# Mutating a minibinder against S-adenosylmethionine decarboxylase proenzyme

The target is an archaeal S-adenosylmethionine decarboxylase proenzyme.

Target sequence: MGIHIIAEFRGVDPSKISRVEVLRPILDSIVAKSGLHVVSSSFHQFQPYGVSAIYLLSESHFSVHTWPEYRYMALDIFTCGDDEPALKAFQLLLEEFKPEAVEKRIIRRDIFVGEN

Starting binder sequence: GSEYAEFFLKLVAEYANIPMMLELAESMLRRYASREDRREALEFFERNPEIPEEYAEIARRLLQ

Folding the sequences together gives this model.
């Protein structure tokens, strides 16, 4: 059983989402507090600004892509097993970034990805 | 190629044998990659046989 949260935050403070140096500690804290067990993380700084952040986890993945020029960030959280870490991460993201508007889709998977 | 395609391909090259990376790659290619990014990725996968075939299969499907 797995949960896939796909979300778009609009009206986010661009200063929080423009540079890796600012965004990484924020996301690291959210991941730690949520109970997601990180195997590795990777960040890419786009020029002149904007970030792609990837957290690869043994039974999940979490990604953030930002477009500060549009005050916009896209979120993708996928977990297998317990839903709670993904839901907690999403709640912490909302509290941190305080978007003016949110689009969210929650997709439940009854089977594991990559199986028949 | 674009900065996004380069970032994506570095991730796949490093983590291709982690099972969850395949799911992450599908998400990145489907949701955040341009058509040009997808094409660049497919070319890379086809030139690099050490990468599991499932990656190329995803890119081909998304380019149809």
């Amino acid at each position: 059983m797995g949960i896939h949260i796909i979300a778009e935050f609009r009206g986010v403070d661009p200063s929080k989402i423009s540079r890796v140096e600012v965004l990484r500690p924020i996301l690291d804290s959210i991941v730690a507090k949520s109970g997601l067990h990180v195997v590795s993380s990777s960040f890419h700084q786009f020029q002149p600004y904007g970030v792609s952040a990837i957290y690869l986890l043994s039974e999940s993945h979490f990604s953030v892509h930002t477009w500060p020029e549009y005050r916009y960030m896209a979120l993708d959280i996928f977990t297998c097993g317990d839903d709670e870490p993904a839901l907690k991460a999403f709640q912490l993201l909302l509290e941190e970034f305080k978007p003016e508007a949110v689009e969210k889709r929650i997709i439940r998977r009854d089977i594991f990805v990559g199986e028949n | 190629g674009s900065e996004y395609a380069e970032f994506f391909l570095k991730l796949v090259a490093e983590y291709a044998n982690i099972p969850m990376m395949l799911e992450l790659a599908e998400s990145m290619l489907r949701r955040y990659a341009s058509r040009e990014d997808r094409r660049e990725a497919l070319e890379f996968f086809e030139r690099n046989p050490e990468i599991p075939e499932e990656y190329a299969e995803i890119a081909r499907r998304l380019l149809q």

All structures and effects on binding described here are computed, not measured.

## R31Q

The binder's Arg31, in helix 2, rests on target Ile6 and forms a salt bridge with Asp76, near the like-charged Arg105. All told, the R31Q variant is predicted to bind more weakly than the starting design, which remains the basis for each candidate until one improves on it. Gln31 only grazes Ile6 and Asp76, so the lost contacts probably outweigh any relief from repulsion.

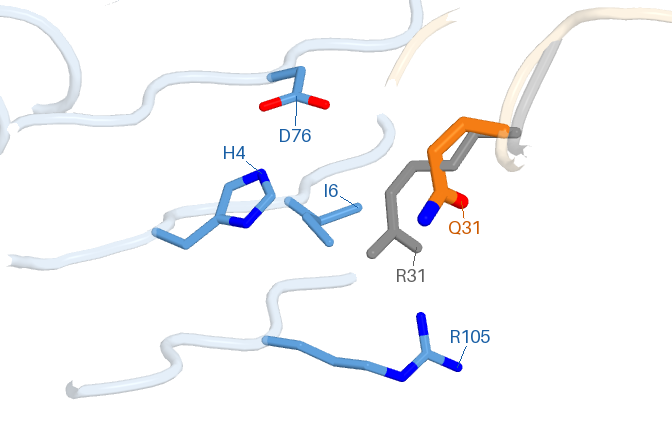
R31Q beside target Ile6, Asp76 and Arg105, with the old side chain gray, the new one orange and target residues blue. The close-ups each come from a single predicted structure, whose polar contacts are dashed; the text follows the consensus of the predictions, so the two can differ.

## F7L and Y32W

Phe7, in binder helix 1, contacts target Ser42, Phe43, His44, Ser52 and Ile54, while Tyr32, in helix 2, meets target His65 and Ala74. If both mutations are made, the binder is expected to bind far worse. No reliable bound structure emerges. Leucine may underfill one site, or tryptophan crowd the other.

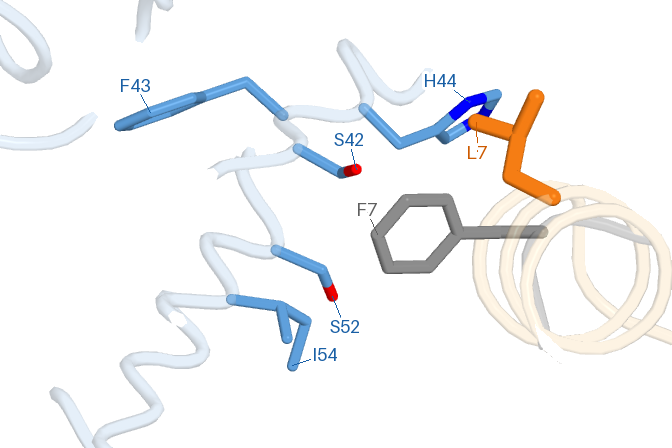
F7L, overlaid on the earlier pose, near target Ser42, His44 and Ile54.

## M28I

Met28, in binder helix 2, leans on target Ile54. With the best design so far as the baseline, M28I sharply lowers predicted affinity. The binder's placement becomes uncertain; perhaps a side chain branching next to the backbone fits poorly here.

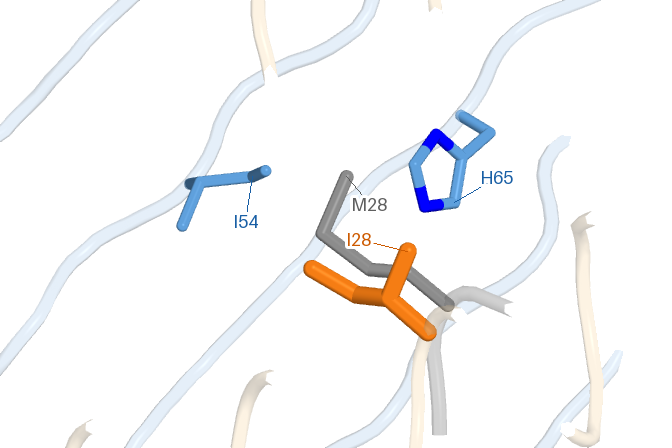
M28I beside target Ile54 and His65.

## R31S and Y32Q

Binder Arg31 pairs with target Asp76, and its neighbor Tyr32 covers target His65 and Ala74. On the computed evidence, this pair is a large loss for binding. The new contacts cannot be assigned, but shrinking two adjacent side chains plausibly strips away both packing and charge pairing.

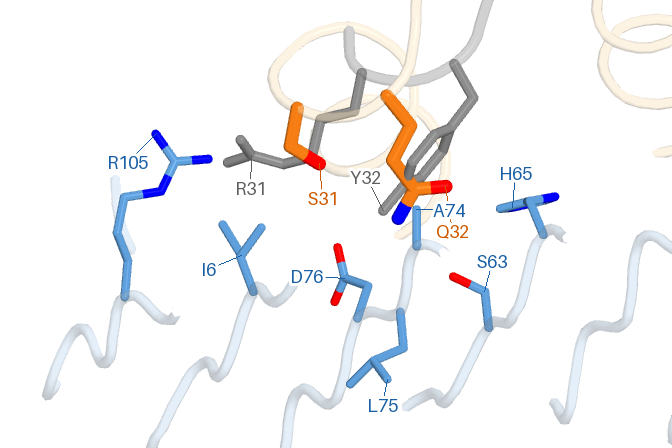
R31S and Y32Q with target Ile6, His65, Ala74 and Asp76.

## E3D and F7Y

In binder helix 1, Glu3 hydrogen-bonds to target His44 and touches Phe46, while Phe7 fills the target patch around Ser42 and Ile54. This candidate, compared with the best design so far, is predicted to reduce affinity. Asp3 keeps both contacts. Tyr7 gains hydrogen bonds to Ser42 but leaves target Phe43 and Ile54, and binder Met20 and Glu23 also lose some packing. The added hydroxyl may displace the ring, though neither mutation is tested alone.

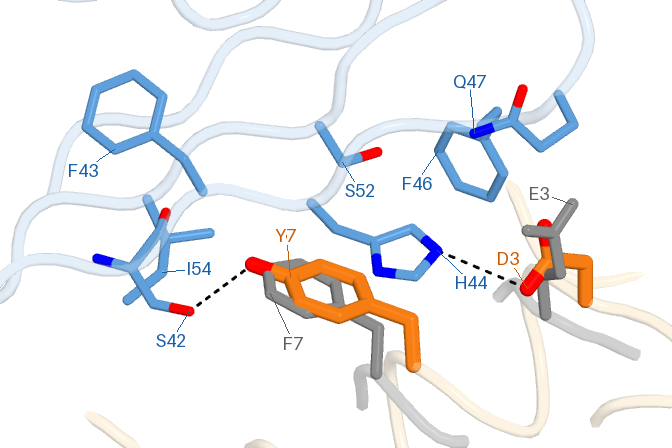
E3D and F7Y with target Ser42, His44, Phe46 and Ile54.

## M20Q and M28V

Met20, in the binder's loop, touches target Leu56, Glu59, Ser60, His61 and Phe78; binder Met28 touches target Ile54. What these mutations do, in the prediction, is greatly reduce binding. No dependable pose results. Valine branches as isoleucine does and may share its difficulty at position 28, but M20Q could contribute.

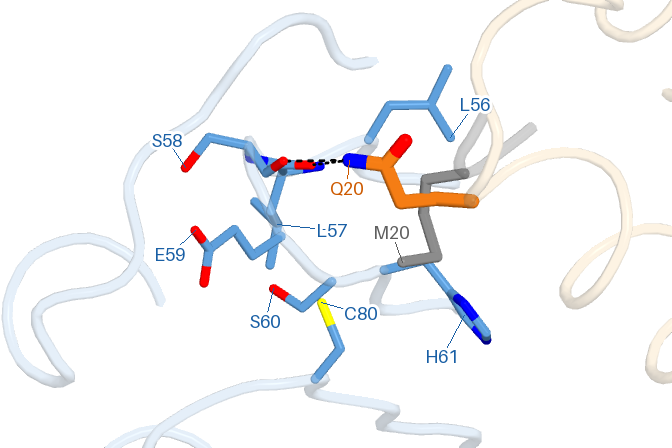
M20Q among target Leu56, Glu59, Ser60 and His61.

## F7L and L24I

Binder Phe7 and Leu24 both contact target Ile54, and Leu24, from helix 2, also reaches target His61. All told, this variant is predicted to bind far more weakly. Its geometry is unresolved. A second loss involving F7L suggests that the ring matters, without clearing L24I.

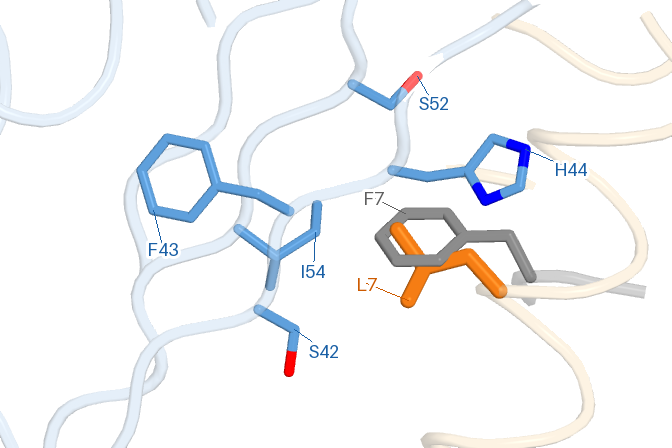
F7L, superimposed on the earlier pose, with target Phe43, Ser52 and Ile54.

## Y4F and L24T

Tyr4, in binder helix 1, lies against target Phe46 and His65, and binder Leu24 against target Ile54 and His61. If Y4F and L24T are made, the binder is expected to bind much worse. The model cannot place it with confidence. Either the missing tyrosine hydroxyl or threonine's smaller nonpolar surface could be responsible.

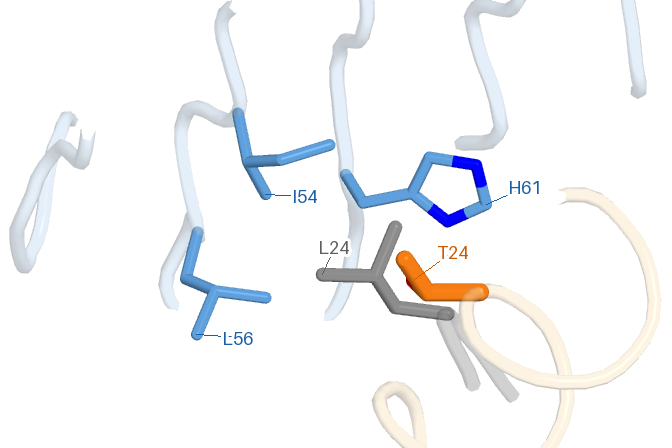
L24T beside target Ile54, Leu56 and His61.

## F7K

The ring of binder Phe7 spans the target strands carrying His44 and Ile54. Against the best design so far, F7K steeply lowers computed affinity. No trustworthy contacts are available, but a flexible, charged lysine is probably a poor substitute for a flat ring on this largely uncharged patch.

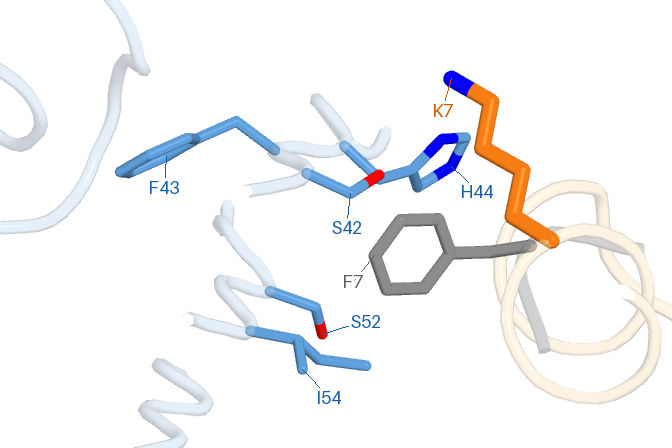
F7K with target Ser42, His44 and Ile54.

## E3D and Y32F

Binder Glu3 engages target His44 and Phe46, and binder Tyr32 sits on target His65 and Ala74. As modelled, the pair is a loss for binding. Yet Asp3 retains its hydrogen bond, Phe32 adds contact with target Trp67, and binder Arg31 gains a hydrogen bond to the backbone of target Leu75. The contacts do not explain the decline.

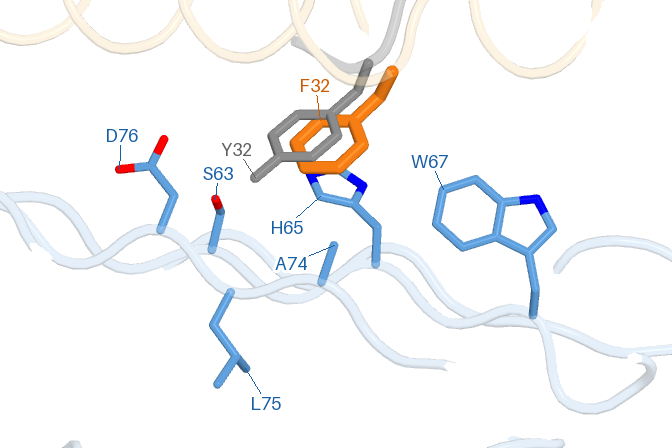
Y32F near target His65, Trp67 and Ala74.

## S27K and R31Y

Ser27 and Arg31, a turn apart in binder helix 2, hold target Asp76 by a hydrogen bond and a salt bridge, respectively. This candidate, compared with the best design so far, is predicted to reduce affinity severely. The bound arrangement is uncertain. Lysine may be too long for serine's space, and tyrosine cannot supply arginine's charge.

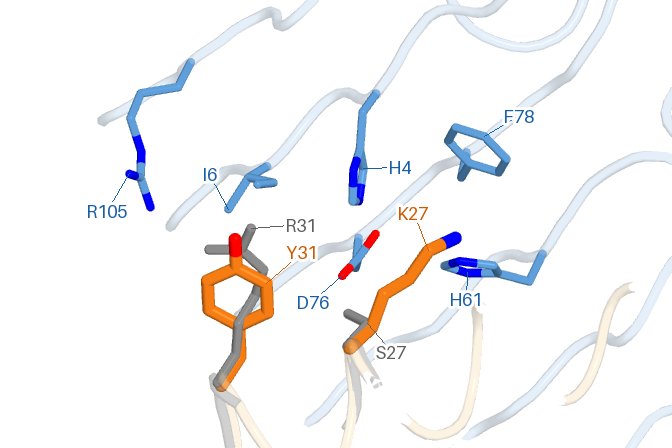
S27K and R31Y, overlaid on the earlier pose, with target Ile6, Asp76 and Phe78.

## F7I and I18V

Binder Phe7 occupies the patch around target Ser42, while Ile18, in the binder's loop, touches target Leu56. What the pair does, basically, is cut predicted binding sharply. No credible pose remains to inspect, though loss of the aromatic ring is again a likely contributor.

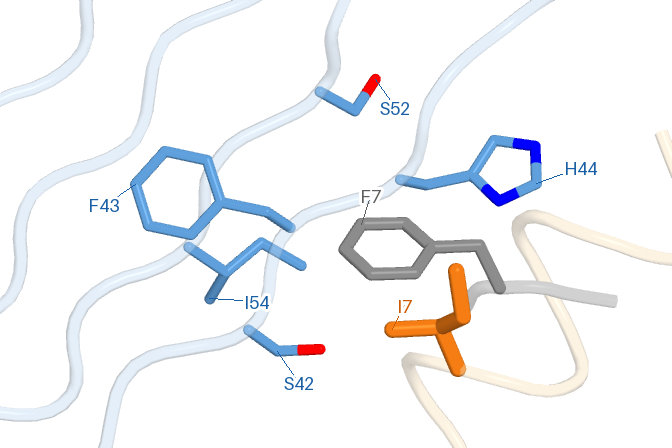
F7I near target Ser42, His44 and Ile54.

## M21F

Met21, early in binder helix 2, contacts only target Leu56. All told, the M21F variant is predicted to bind about the same, and it is not kept. Phe21 merely brushes Leu56, while binder Phe7 loses target Ile54 and binder Met20 loses target His61. Position 21 seems comparatively tolerant.

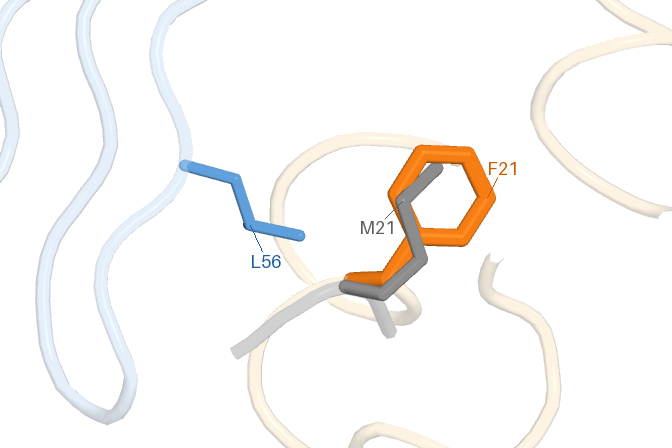
M21F beside target Leu56.

## Y4W

Binder Tyr4 nestles against target Phe46 and His65. If Y4W is made, the binder is expected to bind far worse. The prediction settles on no clear complex, possibly because the larger indole cannot fit where tyrosine does.

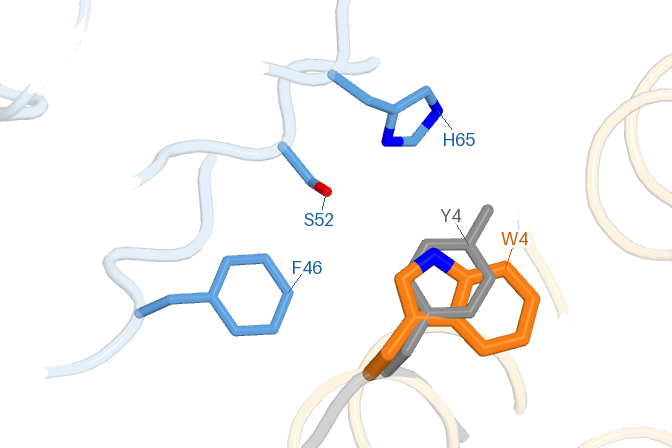
Y4W with target Phe46, Ser52 and His65.

## R31V

Binder Arg31 extends to target Ile6 and Asp76. With the best design so far as the baseline, R31V greatly lowers predicted affinity. The pose is unreliable, but short, uncharged valine presumably reaches neither partner well, and it is also less suited to a helix.

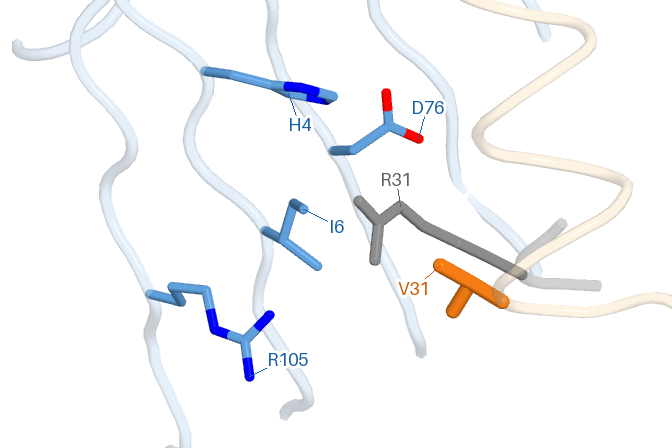
R31V near target Ile6, Asp76 and Arg105.

## E3P and L24F

Binder Glu3 hydrogen-bonds to target His44, and binder Leu24 fits against target Ile54 and His61. By this calculation, the pair is a heavy loss for binding. The new interface is undefined. Proline gives up that hydrogen bond and phenylalanine may be too bulky, but their effects cannot be separated.

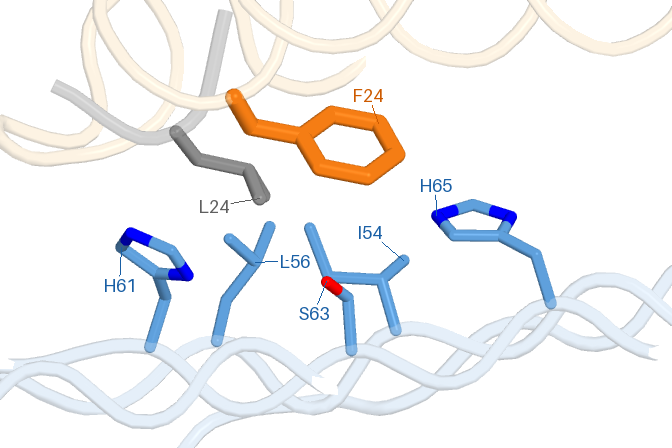
L24F among target Ile54, Leu56 and His61.

## M28Q

Binder Met28 has a single nonpolar partner, target Ile54. M28Q, compared with the best design so far, is predicted to enhance affinity, and it is carried forward. Gln28 still lies against Ile54 and adds hydrogen bonds to target Ser63 and His65, although binder Met20 loses target Leu56 and His61. Glutamine probably succeeds where isoleucine does not because it keeps methionine's reach while offering an amide to nearby polar groups.

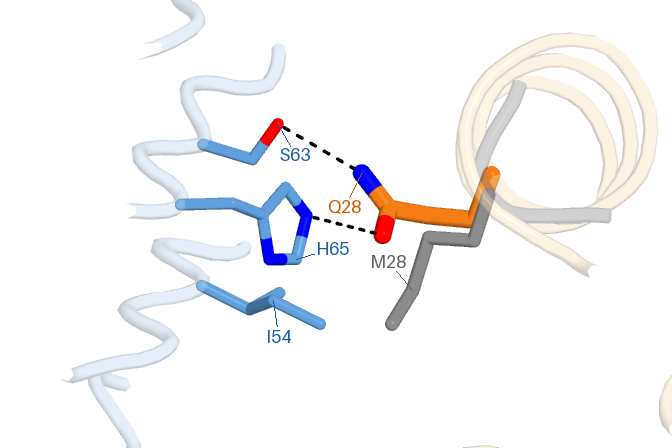
M28Q with target Ile54, Ser63 and His65.

## I18Q and M20G

In the loop of the binder carrying Gln28, Ile18 touches target Leu56, and Met20 touches target Glu59, Ser60 and Phe78. What I18Q and M20G do, basically, is boost predicted binding, and both are kept. Gln18 contacts target Val39 as well as Leu56, whereas Gly20 only skims the surface. Glutamine's reach or glycine's backbone freedom may seat the loop better; neither can be credited alone.

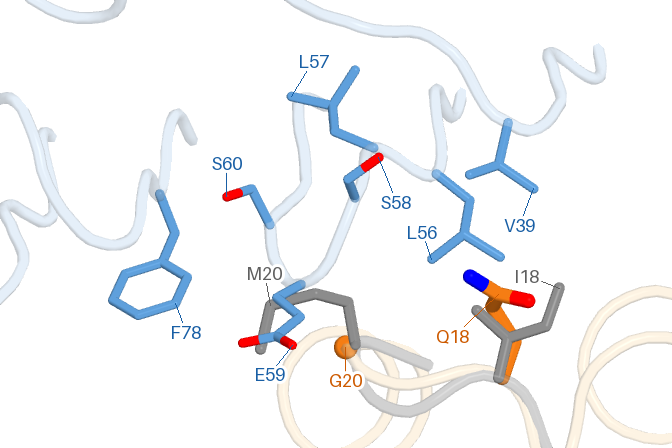
I18Q and M20G with target Val39, Leu56, Glu59 and Ser60.

## The design with I18Q, M20G and M28Q

The best design overall carries these three mutations. It is predicted to bind far better than the starting design, with a confidently modelled interface.

Final binder sequence: GSEYAEFFLKLVAEYANQPGMLELAESQLRRYASREDRREALEFFERNPEIPEEYAEIARRLLQ

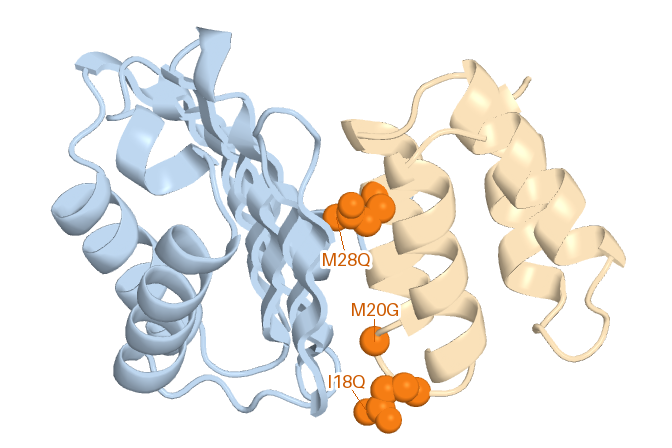
The final complex, with the target pale blue, the binder pale orange and the mutated side chains as orange spheres.

## What this target wants from a binder

The predictions favor nonpolar cover over target Ile54 and Leu56, supplied by binder Phe7, Leu11, Tyr15, Met21 and Leu24, with tyrosines at positions 4 and 32 against target His65. Polar groups help where they find partners: binder Gln28 with target Ser63 and His65, and probably binder Ser27 with Asp76 and binder Glu23 with Arg109. Arginine is preferred at position 31, although its salt bridge is absent from the final model, where it still touches target Ile6. In the loop, Gln18 and Gly20 are favored together.

The predictions disfavor lysine at position 7, tryptophan at 4, isoleucine at 28, and glutamine or valine at 31. Other replacements of Phe7, and all those of Leu24 and Tyr32, also fare poorly, though only ever alongside a second mutation.